Scientist: The target is a low molecular weight protein tyrosine phosphatase family protein from Betaproteobacteria, possibly just one domain, and the binder is a nanobody.

Target sequence: MPTDLINVLFICGKNRWRSQTAEQMFAGHPDIACASASLSHDVDVAVTGELLEWAELIFVMEPEHKDKLSDRFKDHLRGKRVVCLGILDHYKYMDPALVKLLRIKVPPHLPGGGQVY

Starting binder: QVKLQQSGGGLVQPGGSLRLSCAASESIRNAQLLGWYRQAPGNQRELVATITIARKTDYADSVKGRFTISRDNAKNTVYLQMNNLEPGDTAVYYCNLELKTRERGLTDYWGQGTQVTVSS

Folding the sequences together gives this model.
Amino acid sequence: MPTDLINVLFICGKNRWRSQTAEQMFAGHPDIACASASLSHDVDVAVTGELLEWAELIFVMEPEHKDKLSDRFKDHLRGKRVVCLGILDHYKYMDPALVKLLRIKVPPHLPGGGQVY
Amino acid sequence: QVKLQQSGGGLVQPGGSLRLSCAASESIRNAQLLGWYRQAPGNQRELVATITIARKTDYADSVKGRFTISRDNAKNTVYLQMNNLEPGDTAVYYCNLELKTRERGLTDYWGQGTQVTVSS
């Protein structure tokens, strides 16, 4: 299996609406593979150590998500790039305003320096 | 090219259980979606179950609660545990792997098919 893709994980705190929106938006990017998860245990896809080991670039939505992730999964984050997007929990899945924010904030961190606008 | 080798089918009585296995010739760690499909004679191939890289599962309504899909990335294998089998589950079952690569984009690979027959 070719391994030239960058594994990208989007993480929300208590739901998956922001992270699942980002996963959907960037699924077609030619240089990455995407997944999404939540730090909450009450969701369909929770963050696990295995998923963090798969990921190479991690996006969190809020600074407290980065802190919580670090506190709970310290050993799984070694060598990983974690980026906080600063997107508050005000949006439902695929909300146009959320899509606009993600389109601006995510591409600068992806391979190719923001080719997806 | 990835090859998928299926095993585990056969004849079983109603109410019985079978576990289907699908072993990939290469790592499935980066497979975005793994799935099981089935086709009975005279019917179109239908989706049975899928599992994502993050282990999110989805099932056809007709099998929900009875079938469980799982992936073992270390063994490069996807499984379908089928419990409480019914005659309507009789079909050829196919595993499917969706792999994304920079060179080819998203490509589907299919197993050879495994017969499951539920009969008294």

Where is the site?

Colleague: It spans the target's N-terminal tail, the strand around Ser36, and nearby loops and helices bearing Glu23, Glu50 and Trp54. Numbering is sequential along each chain, with no antibody scheme. All structures and binding effects here are predicted, not measured.

Scientist: The binder's Lys56, in CDR2, rests against target Asp44 and Val45. Does Lys56Arg give better affinity than the start?

Colleague: Yes, predicted affinity is better, so this becomes the working design. Arg56 keeps target Val45, forms a salt bridge with Glu23 and hydrogen-bonds to Ser36. Its broad guanidinium group probably gains enough to offset the target's positive Arg16 nearby.

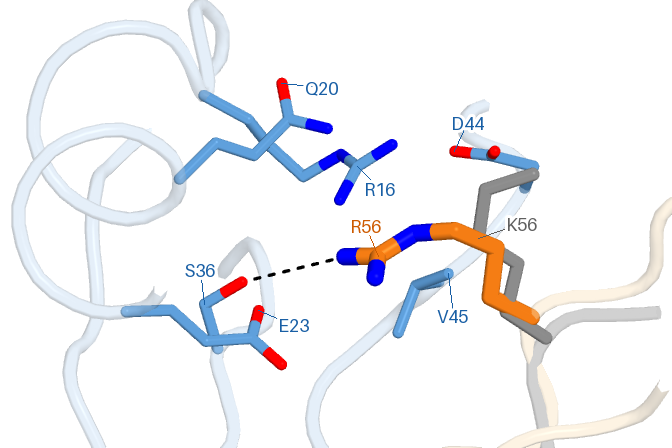
Lys56Arg near target Glu23, Ser36 and Val45, with the old side chain gray, the new one orange and target residues blue. Only one of the repeated predictions is pictured each time, with dashes for its possible hydrogen bonds; the text follows the consensus of the predictions, so the two can differ.

Scientist: Gln32, in the binder's CDR1, grazes target Ala33 and Cys34. After Gln32Arg, is binding more or less avid?

Colleague: Far less avid, the predictions suggest. Arg32 finds no stable partner, and binder contacts with target Met1 and Glu50 disappear. A long, charged side chain may disturb the fit.

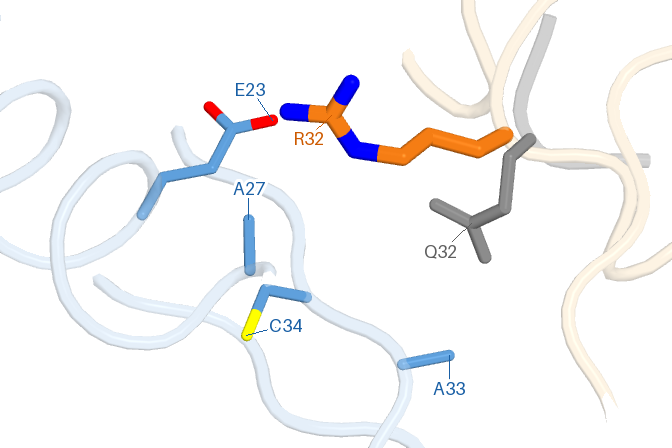
Gln32Arg beside target Ala33 and Cys34.

Scientist: The binder's Arg55, in CDR2, forms a salt bridge with target Glu50. Which binds more tightly, Arg55Gly or the working design?

Colleague: The working design, as modelled. Glycine makes no lasting contact. Losing the charge pair, and perhaps loosening the loop, seems to outweigh a new bridge from binder Arg56 to target Asp44.

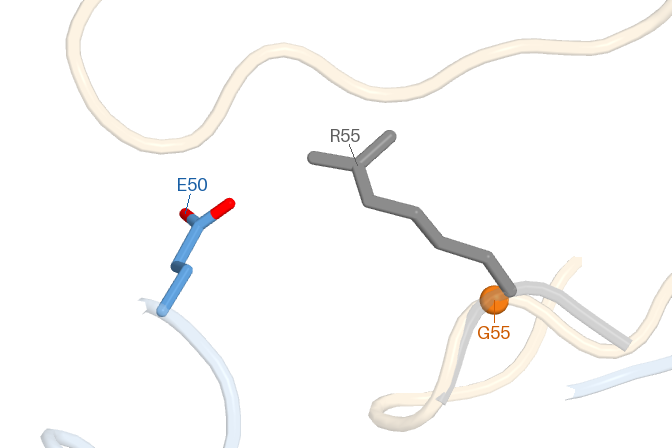
Arg55Gly with target Glu50.

Scientist: Leu99, in the binder's CDR3, lies against target Met1. How would Leu99Arg change engagement?

Colleague: It is predicted to weaken it. Arg99 has no consistent contact, and neighbouring binder residues lose target Thr3. Leucine's hydrophobic side chain may help seat the target's tail.

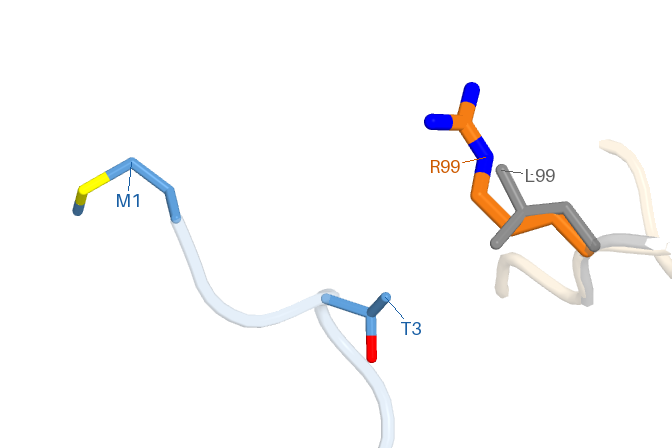
Leu99Arg near target Met1 and Thr3.

Scientist: Back at binder Gln32, which skims target Ala33 and Cys34, does Gln32Asn improve affinity?

Colleague: No, computed affinity is about equal, so glutamine stays. The shorter amide loses those faint contacts, which apparently contribute little.

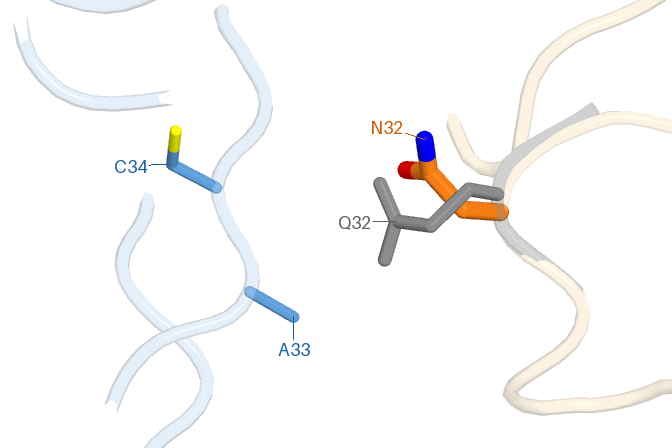
Gln32Asn beside target Ala33 and Cys34.

Scientist: Binder Arg56 engages target Glu23, Ser36 and Val45, close to Arg16. Is the Arg56Gln mutant more or less avid?

Colleague: Much less avid, by prediction. Gln56 keeps target Val45 and hydrogen-bonds to Arg16 and Asp44, but loses Glu23 and Ser36. Neutral hydrogen bonds seem a poor substitute for arginine's network.

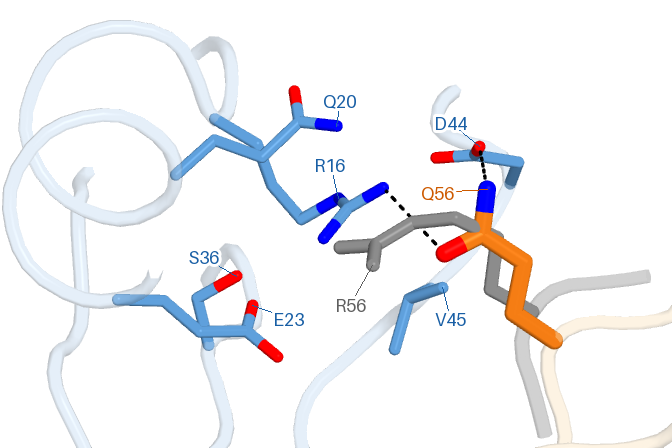
Arg56Gln among target Arg16, Glu23, Ser36, Asp44 and Val45.

Scientist: Thr52, in the binder's CDR2, has no regular contact with the target. Which binds more tightly, Thr52Asn or the working design?

Colleague: The mutant is predicted to, so the working design now carries Thr52Asn alongside Lys56Arg. Asn52 only brushes target Glu23. However, binder Arg56 gains a salt bridge to target Asp44 and a hydrogen bond to the Ser36 backbone, and no longer crowds Arg16. The benefit probably comes from positioning that arginine.

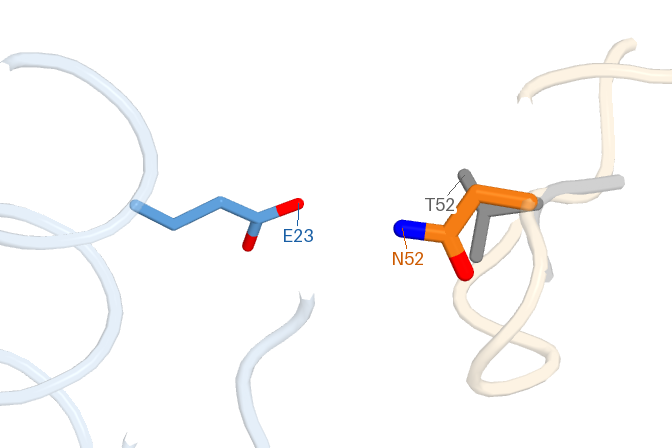
Thr52Asn near target Glu23.

Scientist: Thr101, in the binder's CDR3, sits against target Thr3. What does Thr101Asn do to engagement?

Colleague: It weakens modelled engagement. Asn101 just skims target Asp4 and Leu5, while binder Arg102 loses its backbone hydrogen bond to target Thr3. Threonine's branched shape may hold the loop better.

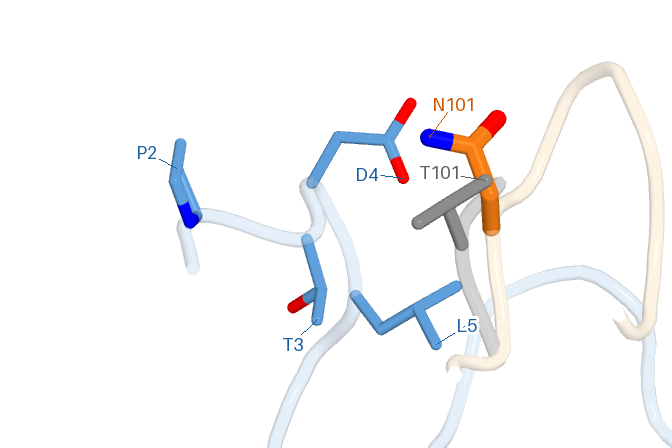
Thr101Asn beside target Thr3, Asp4 and Leu5.

Scientist: Binder Leu99 now only grazes target Met1 and Thr3. Does Leu99Thr give better affinity?

Colleague: No, predicted affinity is poorer. Thr99 makes no stable contact, and binder Arg102 trades its hold on target Thr3 and Leu5 for hydrogen bonds to Asp4. Both replacements at 99 cost Thr3 contacts, suggesting that leucine supports the loop's placement.

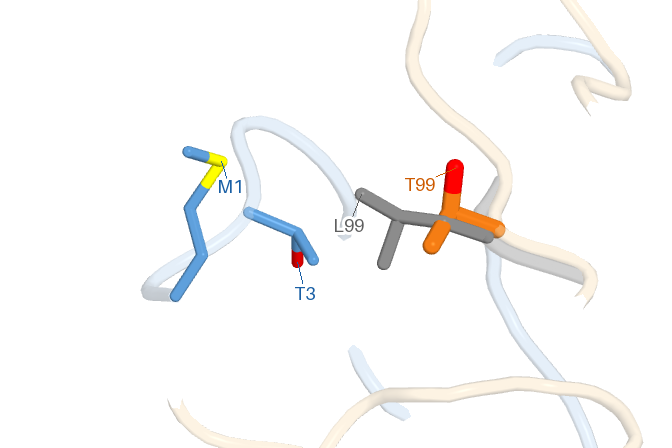
Leu99Thr near target Met1 and Thr3.

Scientist: Ala54, in the binder's CDR2, nestles against target Leu51. After Ala54Trp, is binding more or less avid?

Colleague: Far less avid, the modelling suggests. No reliable bound arrangement emerges, so the new contacts are unknown. The indole is probably too big for a space that suits a methyl group.

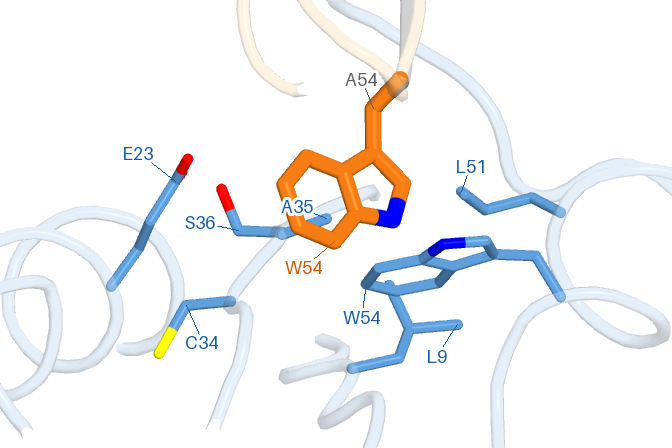
Ala54Trp laid onto the earlier design's pose, near target Ser36, Leu51 and Trp54.

Scientist: Arg102, in the binder's CDR3, pairs backbones with target Thr3, touches Asp4 and Leu5, and forms a salt bridge with Asp31. Which is tighter, Arg102Ser or the working design?

Colleague: The working design is expected to be. Ser102 makes only glancing contacts, presumably lacking the reach and charge to hold target Asp31.

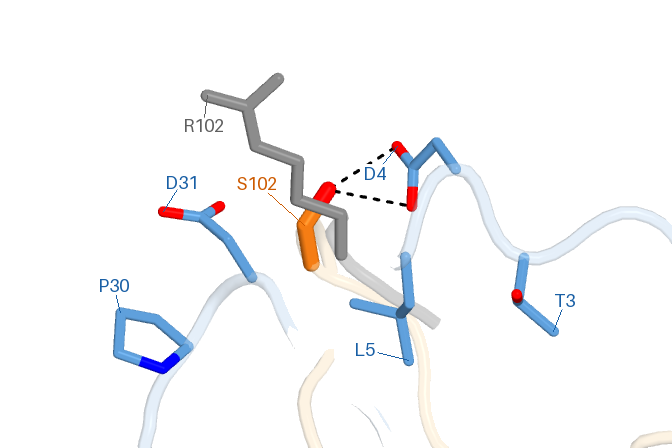
Arg102Ser with target Thr3, Asp4, Leu5 and Asp31.

Scientist: Ile53, in the binder's CDR2, leans on target Trp54. How would Ile53Thr change engagement?

Colleague: It greatly weakens predicted engagement. Thr53 still meets target Trp54, and binder Arg102 shifts its backbone bond from target Thr3 to Asp4. That hardly explains so large a drop, though a smaller, more polar side chain may cover the indole poorly.

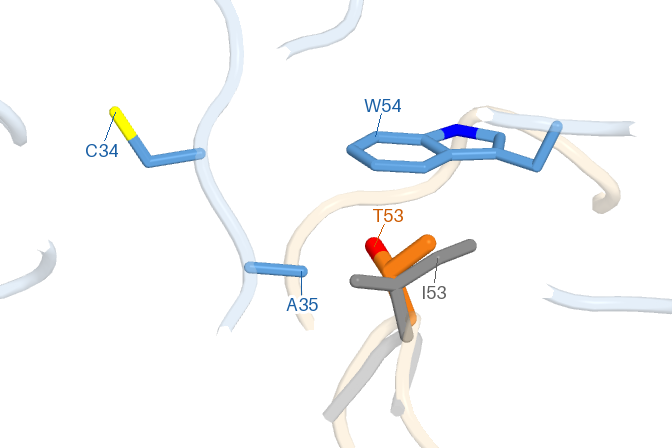
Ile53Thr beside target Cys34, Ala35 and Trp54.

Scientist: Binder Arg56 now bridges target Glu23 and Asp44, hydrogen-bonds to Ser36, and touches Gln20 and Val45. Does Arg56Met improve affinity?

Colleague: No, computed affinity is far poorer. Met56 retains only target Val45. Length without charge or hydrogen-bond donors appears insufficient.

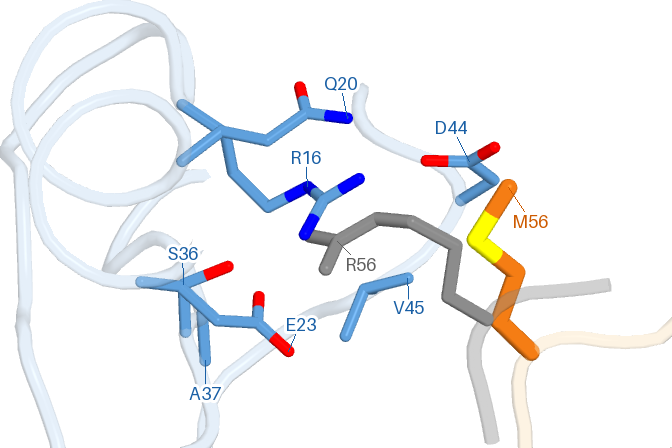
Arg56Met among target Glu23, Ser36, Asp44 and Val45.

Scientist: Glu26, in the binder's CDR1, lightly touches target Met1. Is Glu26Met more or less avid?

Colleague: Apparently neither; predicted binding is about the same, and glutamate stays. Met26 does settle against target Met1, but contact with a possibly mobile chain end may be worth little.

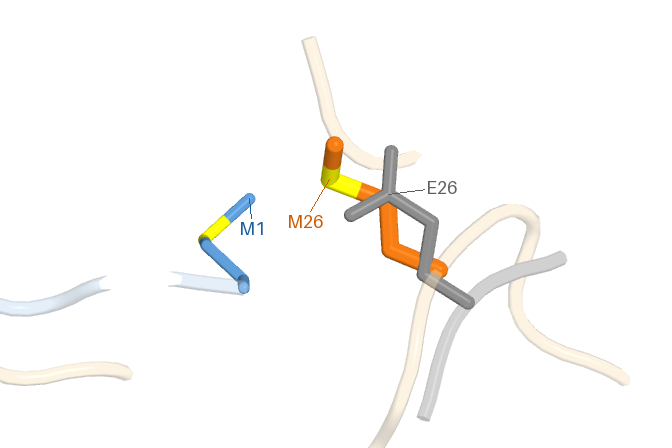
Glu26Met with target Met1.

Scientist: Take binder Arg56 again, with its bonds to target Glu23, Ser36 and Asp44. Which binds more tightly, Arg56Asn or the working design?

Colleague: The working design, according to the predictions. Asn56 keeps only target Val45, probably being too short and lacking the charge to link both acids. The contacts don't explain why it loses less than methionine.

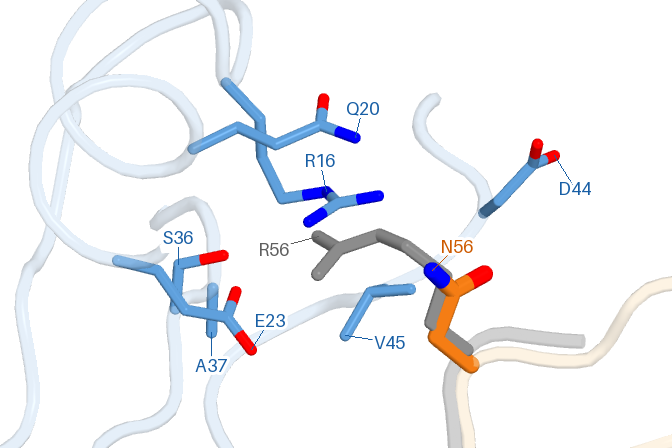
Arg56Asn near target Glu23, Ser36, Asp44 and Val45.

Scientist: Besides those bonds, binder Arg56 lies against target Gln20 and Val45. How would Arg56Phe affect engagement?

Colleague: Modelled engagement is much weaker, with no dependable placement on the target. A rigid, nonpolar ring likely fits badly between two carboxylates.

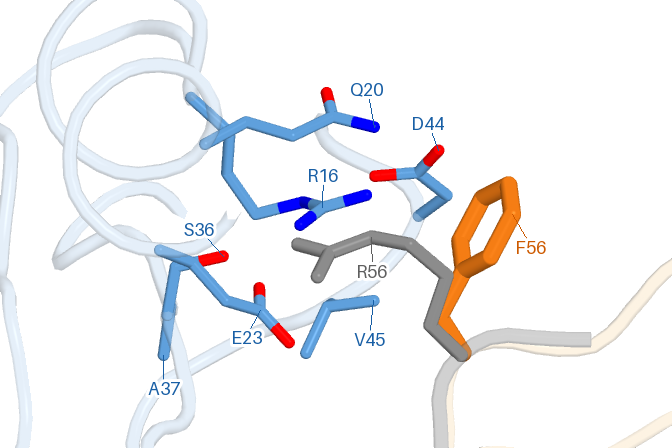
Arg56Phe with target Gln20, Glu23, Asp44 and Val45.

Scientist: Binder Arg102 holds target Thr3, Asp4, Leu5 and Asp31. Does Arg102Lys give better affinity?

Colleague: No, predicted affinity is about equal, so arginine remains. Lys102 loses target Leu5 but keeps Asp4, the Thr3 backbone bond and the Asp31 salt bridge. Either long, positive side chain seems to serve.

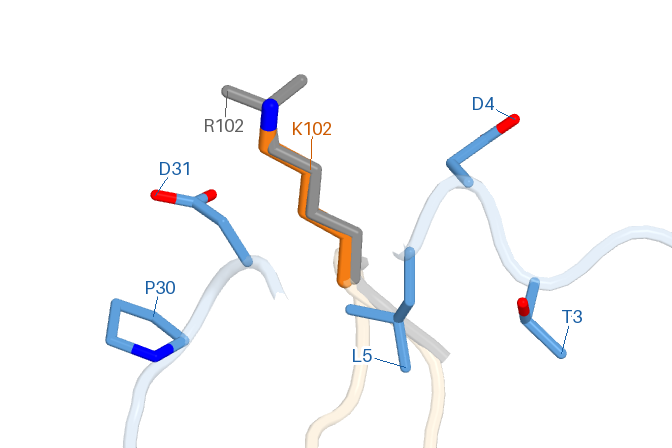
Arg102Lys with target Thr3, Asp4, Leu5 and Asp31.

Scientist: Binder Asn52 brushes target Glu23. After Asn52Lys, is binding more or less avid?

Colleague: Far less avid, as computed. Lys52 also just brushes target Glu23, forming no salt bridge, while binder Asn73 loses target Glu50 and CDR3 loses Thr3. The longer, charged side chain may displace the binder.

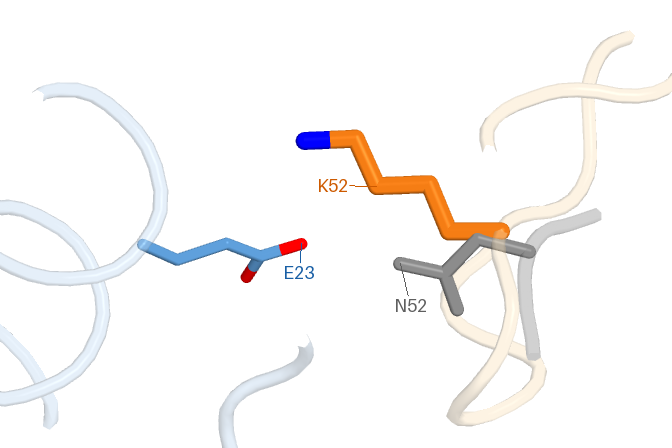
Asn52Lys near target Glu23.

Scientist: Binder Thr101 rests on target Thr3. Which binds more tightly, Thr101Ile or the working design?

Colleague: Neither; their predicted binding looks equivalent, so threonine stays. Ile101 lightly touches target Thr3 and Leu5. Like threonine, and unlike asparagine, it branches at the beta carbon, so shape may matter more than the hydroxyl.

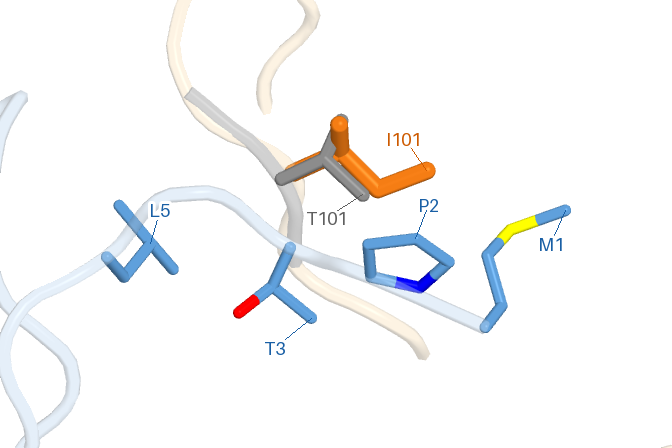
Thr101Ile beside target Thr3 and Leu5.

Scientist: Which design is best overall?

Colleague: The one carrying Thr52Asn and Lys56Arg. It is predicted to bind far better than the start, with a confidently modelled interface.

Its sequence: QVKLQQSGGGLVQPGGSLRLSCAASESIRNAQLLGWYRQAPGNQRELVATINIARRTDYADSVKGRFTISRDNAKNTVYLQMNNLEPGDTAVYYCNLELKTRERGLTDYWGQGTQVTVSS

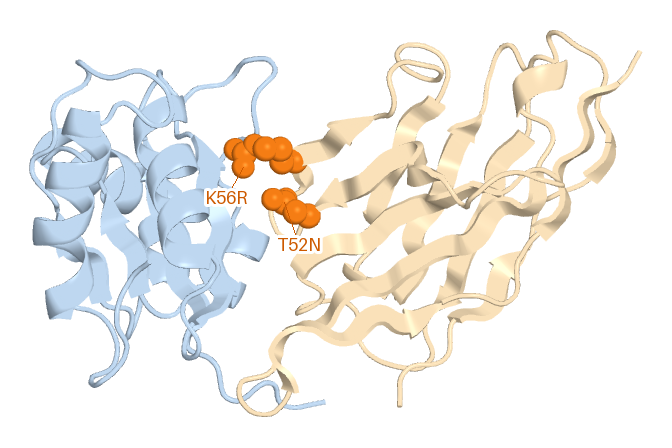
The whole final complex, with the target pale blue, the binder pale orange and side chains that differ from the start as orange spheres.

Scientist: What does this target want from a binder?

Colleague: The predictions favor arginine at binder position 56, linking target Glu23, Ser36 and Asp44, with Asn52 apparently helping to place it. They also favor binder Arg55 opposite target Glu50, hydrophobic Ile53 against target Trp54, and small Ala54 against target Leu51.

In CDR3, they favor leucine at 99, a beta-branched residue at 101, and arginine or lysine at 102 for target Asp31. Binder Lys100 hydrogen-bonds to the target backbone at Ala27, His29 and Ile32, and binder Arg29 and Asn30 contact target Trp54, but no edit tests these three.

The predictions argue against a large ring at binder position 54, a neutral residue at 56, and added positive charge at 32, 52 or 99. Despite the site's many acids, positive side chains appear to help only where they reach a partner.